# Nanobody variants against the ATP synthase epsilon subunit

The target is F0F1 ATP synthase subunit epsilon from Lentisphaerota, possibly a single domain of it: MTFPFRILTPGGTIVGGDVTHVQVRTQVGSLGVMARHAPMVAACPAGLVRIQQEGGWVAFKTDDAVLTTDGTQATLLTAHAQYAGSHDGITP

The starting nanobody, numbered sequentially like the target, is: QVQLQESGGGLVQAGSSLRLACAATGSFSRILDMGWYRQAPGKQRGMVAIIFDDGSINYADSVKGRFTISRDNAKNTVYLQMNSLKPEDTATYYCHAPFFIREGRDLYLRIYWGQGTQVTVSS

The two are predicted to dock like this:
């Protein structure tokens, strides 16, 4: 089951498309978000955000961010996000 | 539309060399990393080599020292030089690349695979 994901920045939006998973790190550890996740807001220190699409996993390196979901979509708000690899490129 | 086109596969004897190419064509703003993956019958698709946007390179252990990935950014093409080929290198080789497609202020991430090119290495 997929849900829309996007990264909002002041310079524009990165549209990640329909994803099956979003994985972030929070102050208390790793957090995974899938479809129908309970509504939540999480603070995410600067680091990697990983998403899974039909074509594989991709990662973005972001500044400090806030992840939100309402169970039907998820949004990451951050000042900057940069593509950081795909597939096994996430795990060298 | 974006397409990845592989070429250069074939049937060769063990110890031979082949050079694969994958050219990216179509409407896109930026190719990020480019890579080669392979899948033998009955096995999962696995990474062979990836060249990242910053020029860094990652190889699967099974091909280090024998395979070399390179990139021609002017042609949007990635190459895989395969030397000292072994029967266990027999597989369909796929090109893989994520692209950004810009529409206004928004960047759309799309992940593309090529159709694959067959490499068969006989004893």
């Amino acid at each position: 089951m997929t849900f829309p994901f996007r990264i909002l920045t002041p310079g524009g939006t990165i549209v990640g498309g329909d994803v099956t998973h979003v994985q972030v790190r929070t102050q208390v550890g790793s957090l995974g978000v899938m479809a129908r996740h309970a509504p939540m807001v999480a603070a995410c220190p600067a680091g990697l955000v990983r998403i899974q699409q039909e074509g594989g996993w991709v990662a973005f390196k972001t500044d400090d961010a806030v992840l939100t979901t309402d169970g039907t979509q998820a949004t990451l708000l951050t000042a900057h996000a940069q593509y950081a690899g795909s597939h096994d490129g996430i795990t060298p | 539309q974006v397409q990845l086109q592989e070429s250069g596969g074939g049937l060769v004897q063990a110890g031979s060399s082949l050079r694969l190419a994958c050219a990216a064509t179509g409407s896109f703003s930026r190719i990020l990393d480019m890579g080669w993956y392979r899948q033998a019958p009955g096995k999962q698709r696995g990474m062979v080599a990836i060249i990242f946007d910053d020029g860094s390179i990652n190889y699967a252990d099974s091909v280090k020292g024998r395979f070399t990935i390179s990139r021609d950014n002017a042609k949007n093409t990635v190459y895989l030089q395969m030397n000292s080929l072994k029967p266990e290198d027999t597989a369909t080789y796929y090109c893989h690349a994520p692209f950004f497609i810009r529409e206004g202020r928004d960047l759309y991430l799309r992940i593309y695979w090529g159709q694959g090119t067959q490499v068969t290495v006989s004893s």

All structures and binding effects described here are computed predictions, and none has been measured.

## CDR3 and its neighbors

The binder's R105 hydrogen-bonds to the backbone of target P10 and rests against target G12. What does R105H do? It is predicted to be neutral, and the parent sequence stays. Histidine makes a backbone hydrogen bond with target T13 while binder D106 loses one, so the changes may cancel.

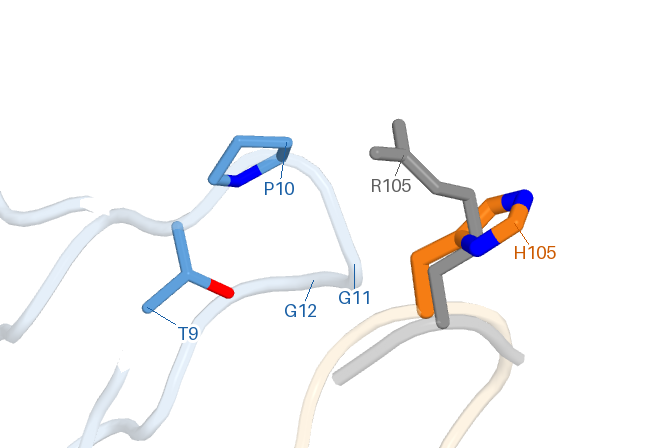
R105H near target P10, G11 and G12, with the old side chain gray, the new one orange and target residues blue. Dashes in these pictures mark polar contacts in a single prediction; a bond that most other predictions lack is treated as absent in the text.

Binder L109 pairs its backbone with target V15 and packs against target V58 and F60. Can L109N do the same job? The mutation is predicted to be severely damaging, leaving no reliable binding pose. A polar amide probably suits this hydrophobic patch poorly.

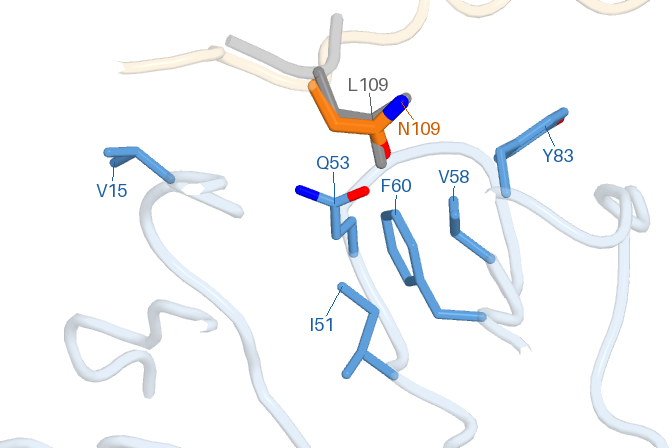
L109N with target V15, V58 and F60.

In the binder, D33 hydrogen-bonds to target Y83 and S86, D106 bonds to the target T13 backbone, and I50 has no steady contact. How do D33Q, I50T and D106F fare together? This variant scores far below the parent sequence. With no dependable pose, the contacts cannot say which mutation is responsible.

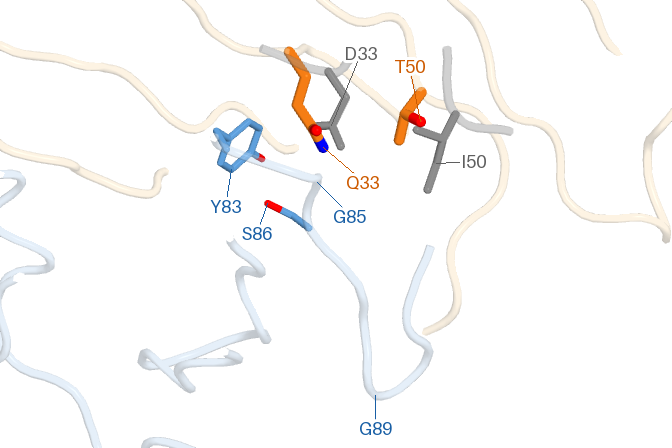
D33Q and I50T near target Y83 and S86.

The ring of binder F100 lies against target F60 and Y83. What happens with F100V? The variant is a poorer predicted binder, and its pose is uncertain. Valine is still hydrophobic, but is probably too short to reach both aromatic rings.

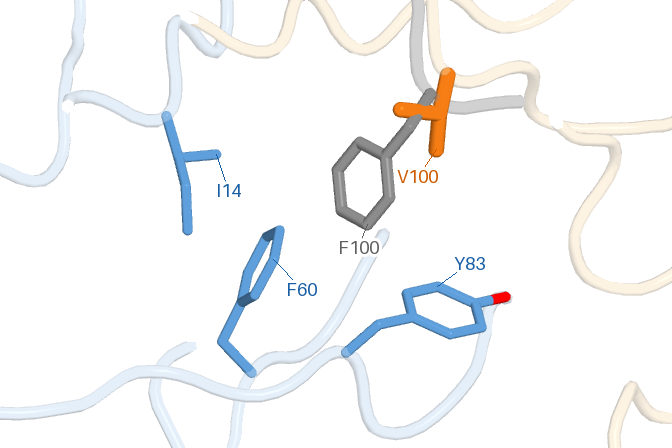
F100V with target I14, F60 and Y83.

Binder L107 forms backbone hydrogen bonds with target T13 and V15, while binder R110 makes no lasting contact. What comes of L107I with R110K? The pair is predicted to be beneficial and becomes the parent sequence. I107 keeps those bonds, K110 grazes target Q53, and the backbone of binder L109 gains a bond to Q53, though binder D106 loses its bond to target T13. Isoleucine favors extended strands and may steady the pairing, but neither mutation is tested alone.

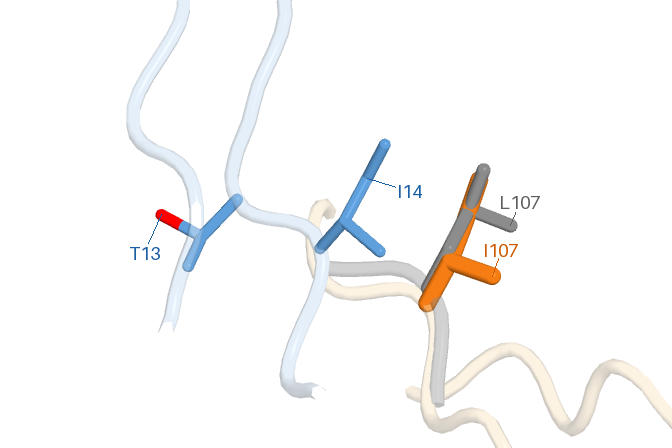
L107I beside target T13 and I14.

Binder F100 contacts target F60 and Y83, binder Y108 contacts target V15, and binder I111 contacts target Q53, G55 and V58. What if F100A, Y108R and I111F arrive together? They are predicted to be strongly deleterious, and no convincing pose emerges. Losing the ring at 100 plausibly contributes, as with valine, though the other mutations may matter too.

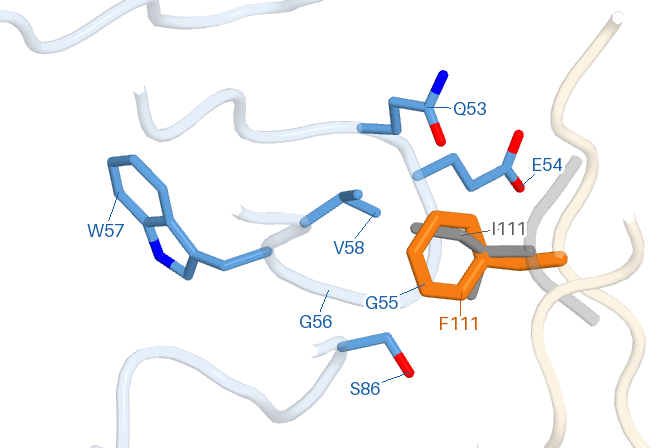
I111F near target Q53, G55 and V58.

## The surface around target Y83, S86 and H87

Binder P98 sits against target Y83 and S86. How does P98R compare? It is predicted to bind far more tightly and is carried forward. The pose shifts, with R98 lying along target G56 and V58 and hydrogen-bonding to the target H87 backbone. Binder R30 now meets target Y83, and binder Y37 bonds to the target G55 backbone, while binder D33 gives up Y83. Arginine's reach and hydrogen-bond donors, both absent in proline, probably support this new arrangement.

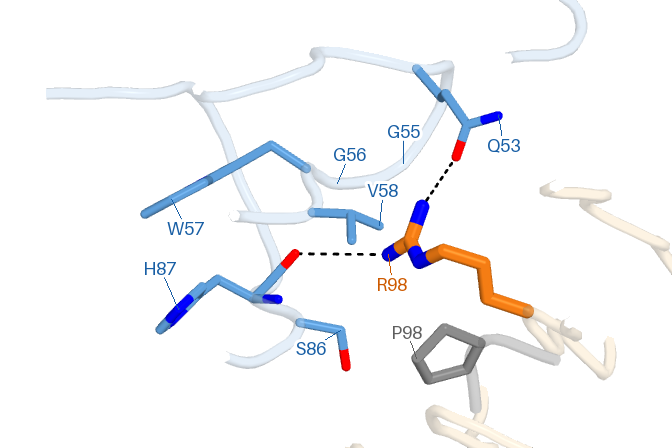
P98R with target G56, V58, S86 and H87.

Alongside those R98 contacts, binder L32 touches target V58 and Y83 and bonds to target S86, and binder I107 pairs with target T13 and V15. What do L32F, R98K and I107T bring? The variant scores far below the parent sequence. T107 retains the pairing, but F32 leaves Y83, and K98 only skims the target, without the H87 bond. Positive charge alone may be insufficient at 98, although three mutations blur the cause.

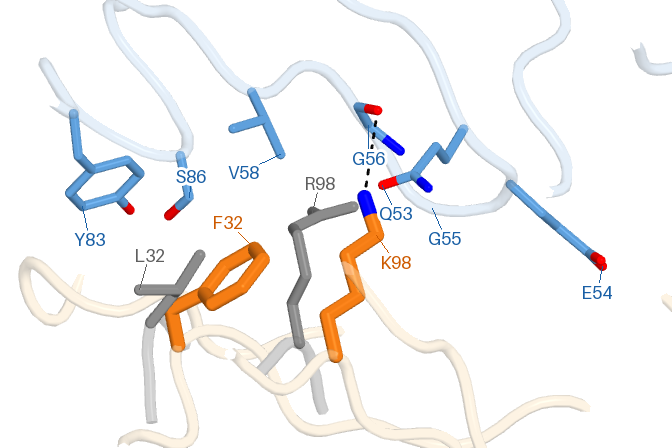
R98K and L32F near target G56, V58, Y83 and S86.

Binder L32 and R98 both lean on target V58. What follows from L32I with R98G? Predicted binding is much weaker, and the model finds no trustworthy pose. Glycine removes the entire arginine side chain, a likely cause that cannot be separated from L32I.

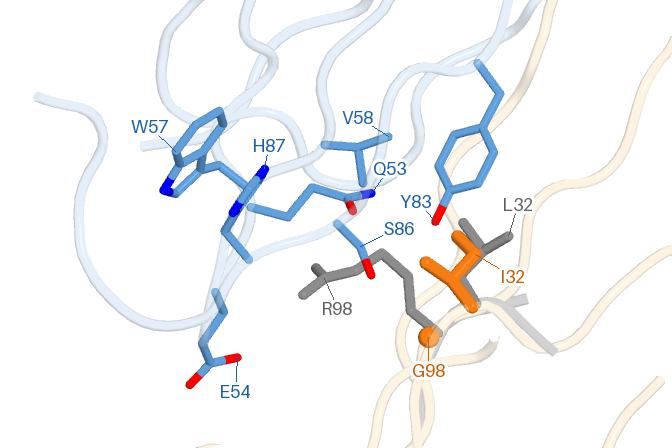
R98G and L32I laid onto the earlier design's pose, near target V58, Y83 and H87.

Binder D33 now bonds only to target S86, binder F100 still meets target F60 and Y83, and binder Y108 covers target V15. Where do D33I, F100W and Y108N lead? Together they are predicted to be highly damaging. W100 keeps Y83 but loses F60, I33 and N108 hardly reach their partners, and binder R98 loses its bond to target H87. Poorer packing at several sites may add up.

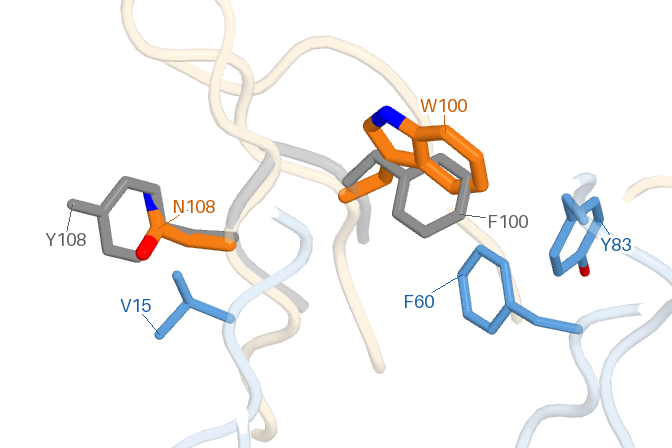
F100W and Y108N with target V15, F60 and Y83.

Binder D33 bonds to target S86, and binder D106 both bonds to and rests on target T13. How does D33Y with D106G perform? It is a much poorer predicted binder. Y33 bonds to the target G55 backbone while binder Y37 loses its contacts there, and G106 scarcely touches T13. The large tyrosine may displace Y37, and glycine may loosen CDR3.

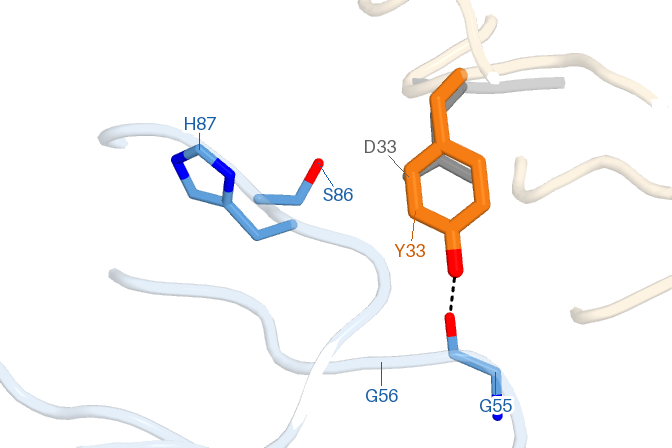
D33Y near target G55, G56, S86 and H87.

Binder R30 lies against target Y83. What is the effect of R30S? The mutation is predicted to be deleterious. Serine makes no steady contact, and binder L32 and D33 lose their bonds to target S86, although new bonds appear elsewhere. A long side chain at 30 probably helps hold CDR1 against Y83.

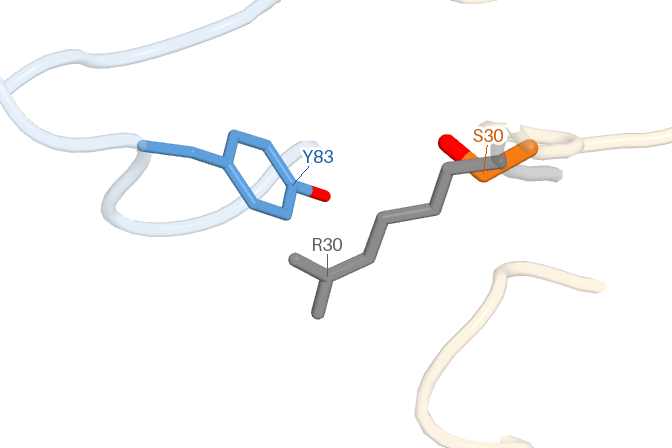
R30S beside target Y83.

## The loop at target P10 and G11

Binder R105 now rests on target G11 and bonds to its backbone. What does R105Y change? This variant is predicted to bind more weakly. Tyrosine only brushes target G11 to T13 and makes no hydrogen bond. Histidine, tolerated in an earlier parent sequence, did form one, so keeping a bond to this stretch of backbone may matter more than keeping the charge.

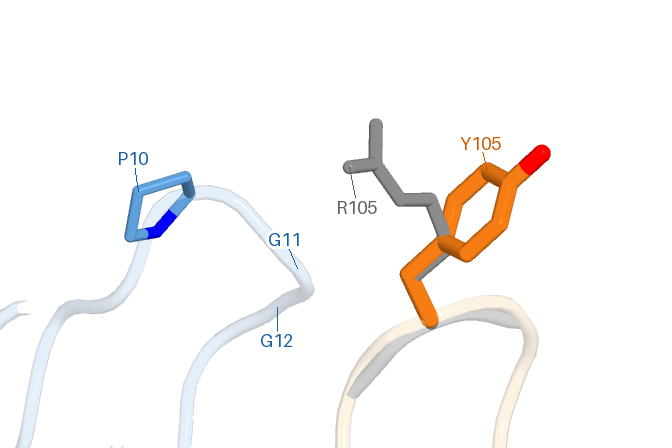
R105Y with target P10, G11 and G12.

Besides R105 at target G11, the binder has F52 against target S86 and H87, and I111 against target Q53. What results from F52E, R105I and I111M? The combination scores far below the parent sequence. E52 bonds to H87 and M111 adds contact with target E54, but I105 merely packs on target G12. The missing bond at 105 may contribute, as may placing a glutamate near acidic target D88.

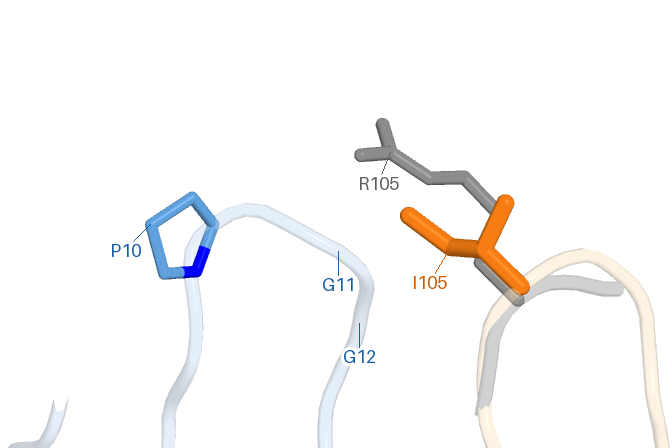
R105I with target P10, G11 and G12.

## CDR2 and target D88

Binder I50 now touches target D88. What does I50V do? It is predicted to be tolerated, with no clear gain, so the parent sequence is kept. Valine loses the contact, suggesting that a hydrocarbon against this carboxylate contributes little.

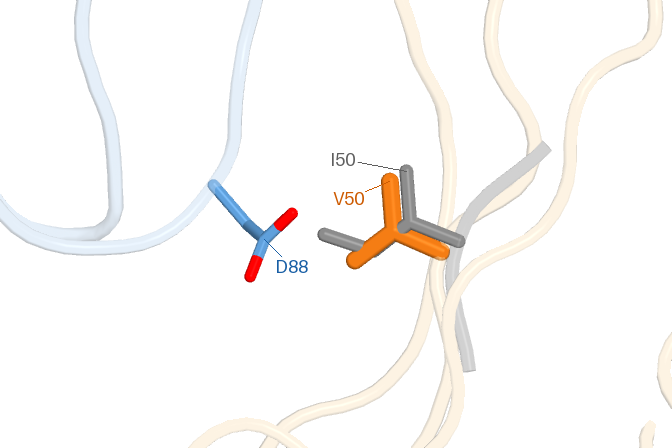
I50V beside target D88.

Binder D33 bonds to target S86, binder I50 touches target D88, and binder F52 covers target S86 and H87. How do D33A, I50S and F52I compare? The set is predicted to be advantageous and becomes the parent sequence. A33 has no steady contact, S50 hydrogen-bonds to D88, and I52 packs against all three target residues. Binder R98 also gains a salt bridge with D88. Smaller side chains may give this aspartate room to find polar partners, though no single mutation can take the credit.

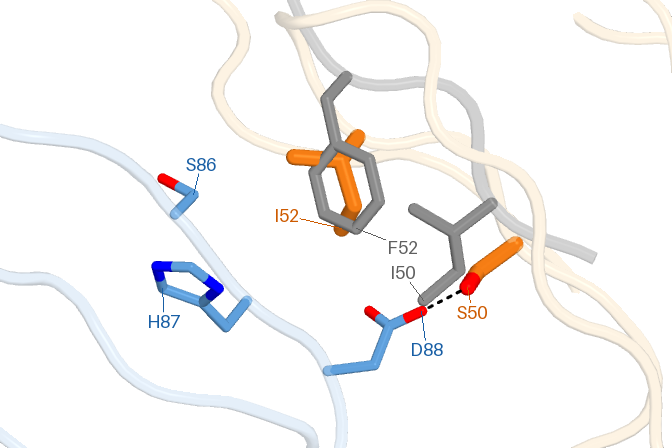
F52I and I50S with target S86, H87 and D88.

## What the target favors

The best design overall carries D33A, I50S, F52I, P98R, L107I and R110K. It has a confidently modelled interface and is a far better predicted binder than the start.

Its sequence is: QVQLQESGGGLVQAGSSLRLACAATGSFSRILAMGWYRQAPGKQRGMVASIIDDGSINYADSVKGRFTISRDNAKNTVYLQMNSLKPEDTATYYCHARFFIREGRDIYLKIYWGQGTQVTVSS

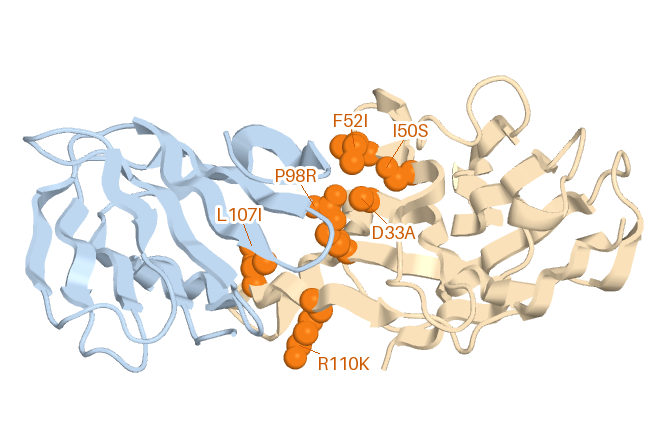
The whole final complex, with the target pale blue, the binder pale orange and side chains that differ from the start as orange spheres.

The predictions favor a CDR3 whose backbone, at binder positions 107 and 109, pairs with target T13 and V15. They favor hydrophobic side chains against target F60: leucine at 109, and phenylalanine at 100, which also reaches target Y83. Arginine at binder 98 gives the clearest single gain, and in the best design it bonds to the target W57 and H87 backbones and forms a salt bridge with target D88.

Around this core, the models prefer a long side chain at binder 30 against target Y83, and a residue at binder 105 that can hydrogen-bond to the target backbone from P10 to T13. Alanine at 33, serine at 50 and isoleucine at 52 are favored as a group, with the serine bonding to target D88.

The predictions argue against asparagine at binder 109, valine at 100, serine at 30 and tyrosine at 105. Replacing R98 or enlarging binder residue 33 also looks unfavorable, though that evidence comes only from variants with several mutations.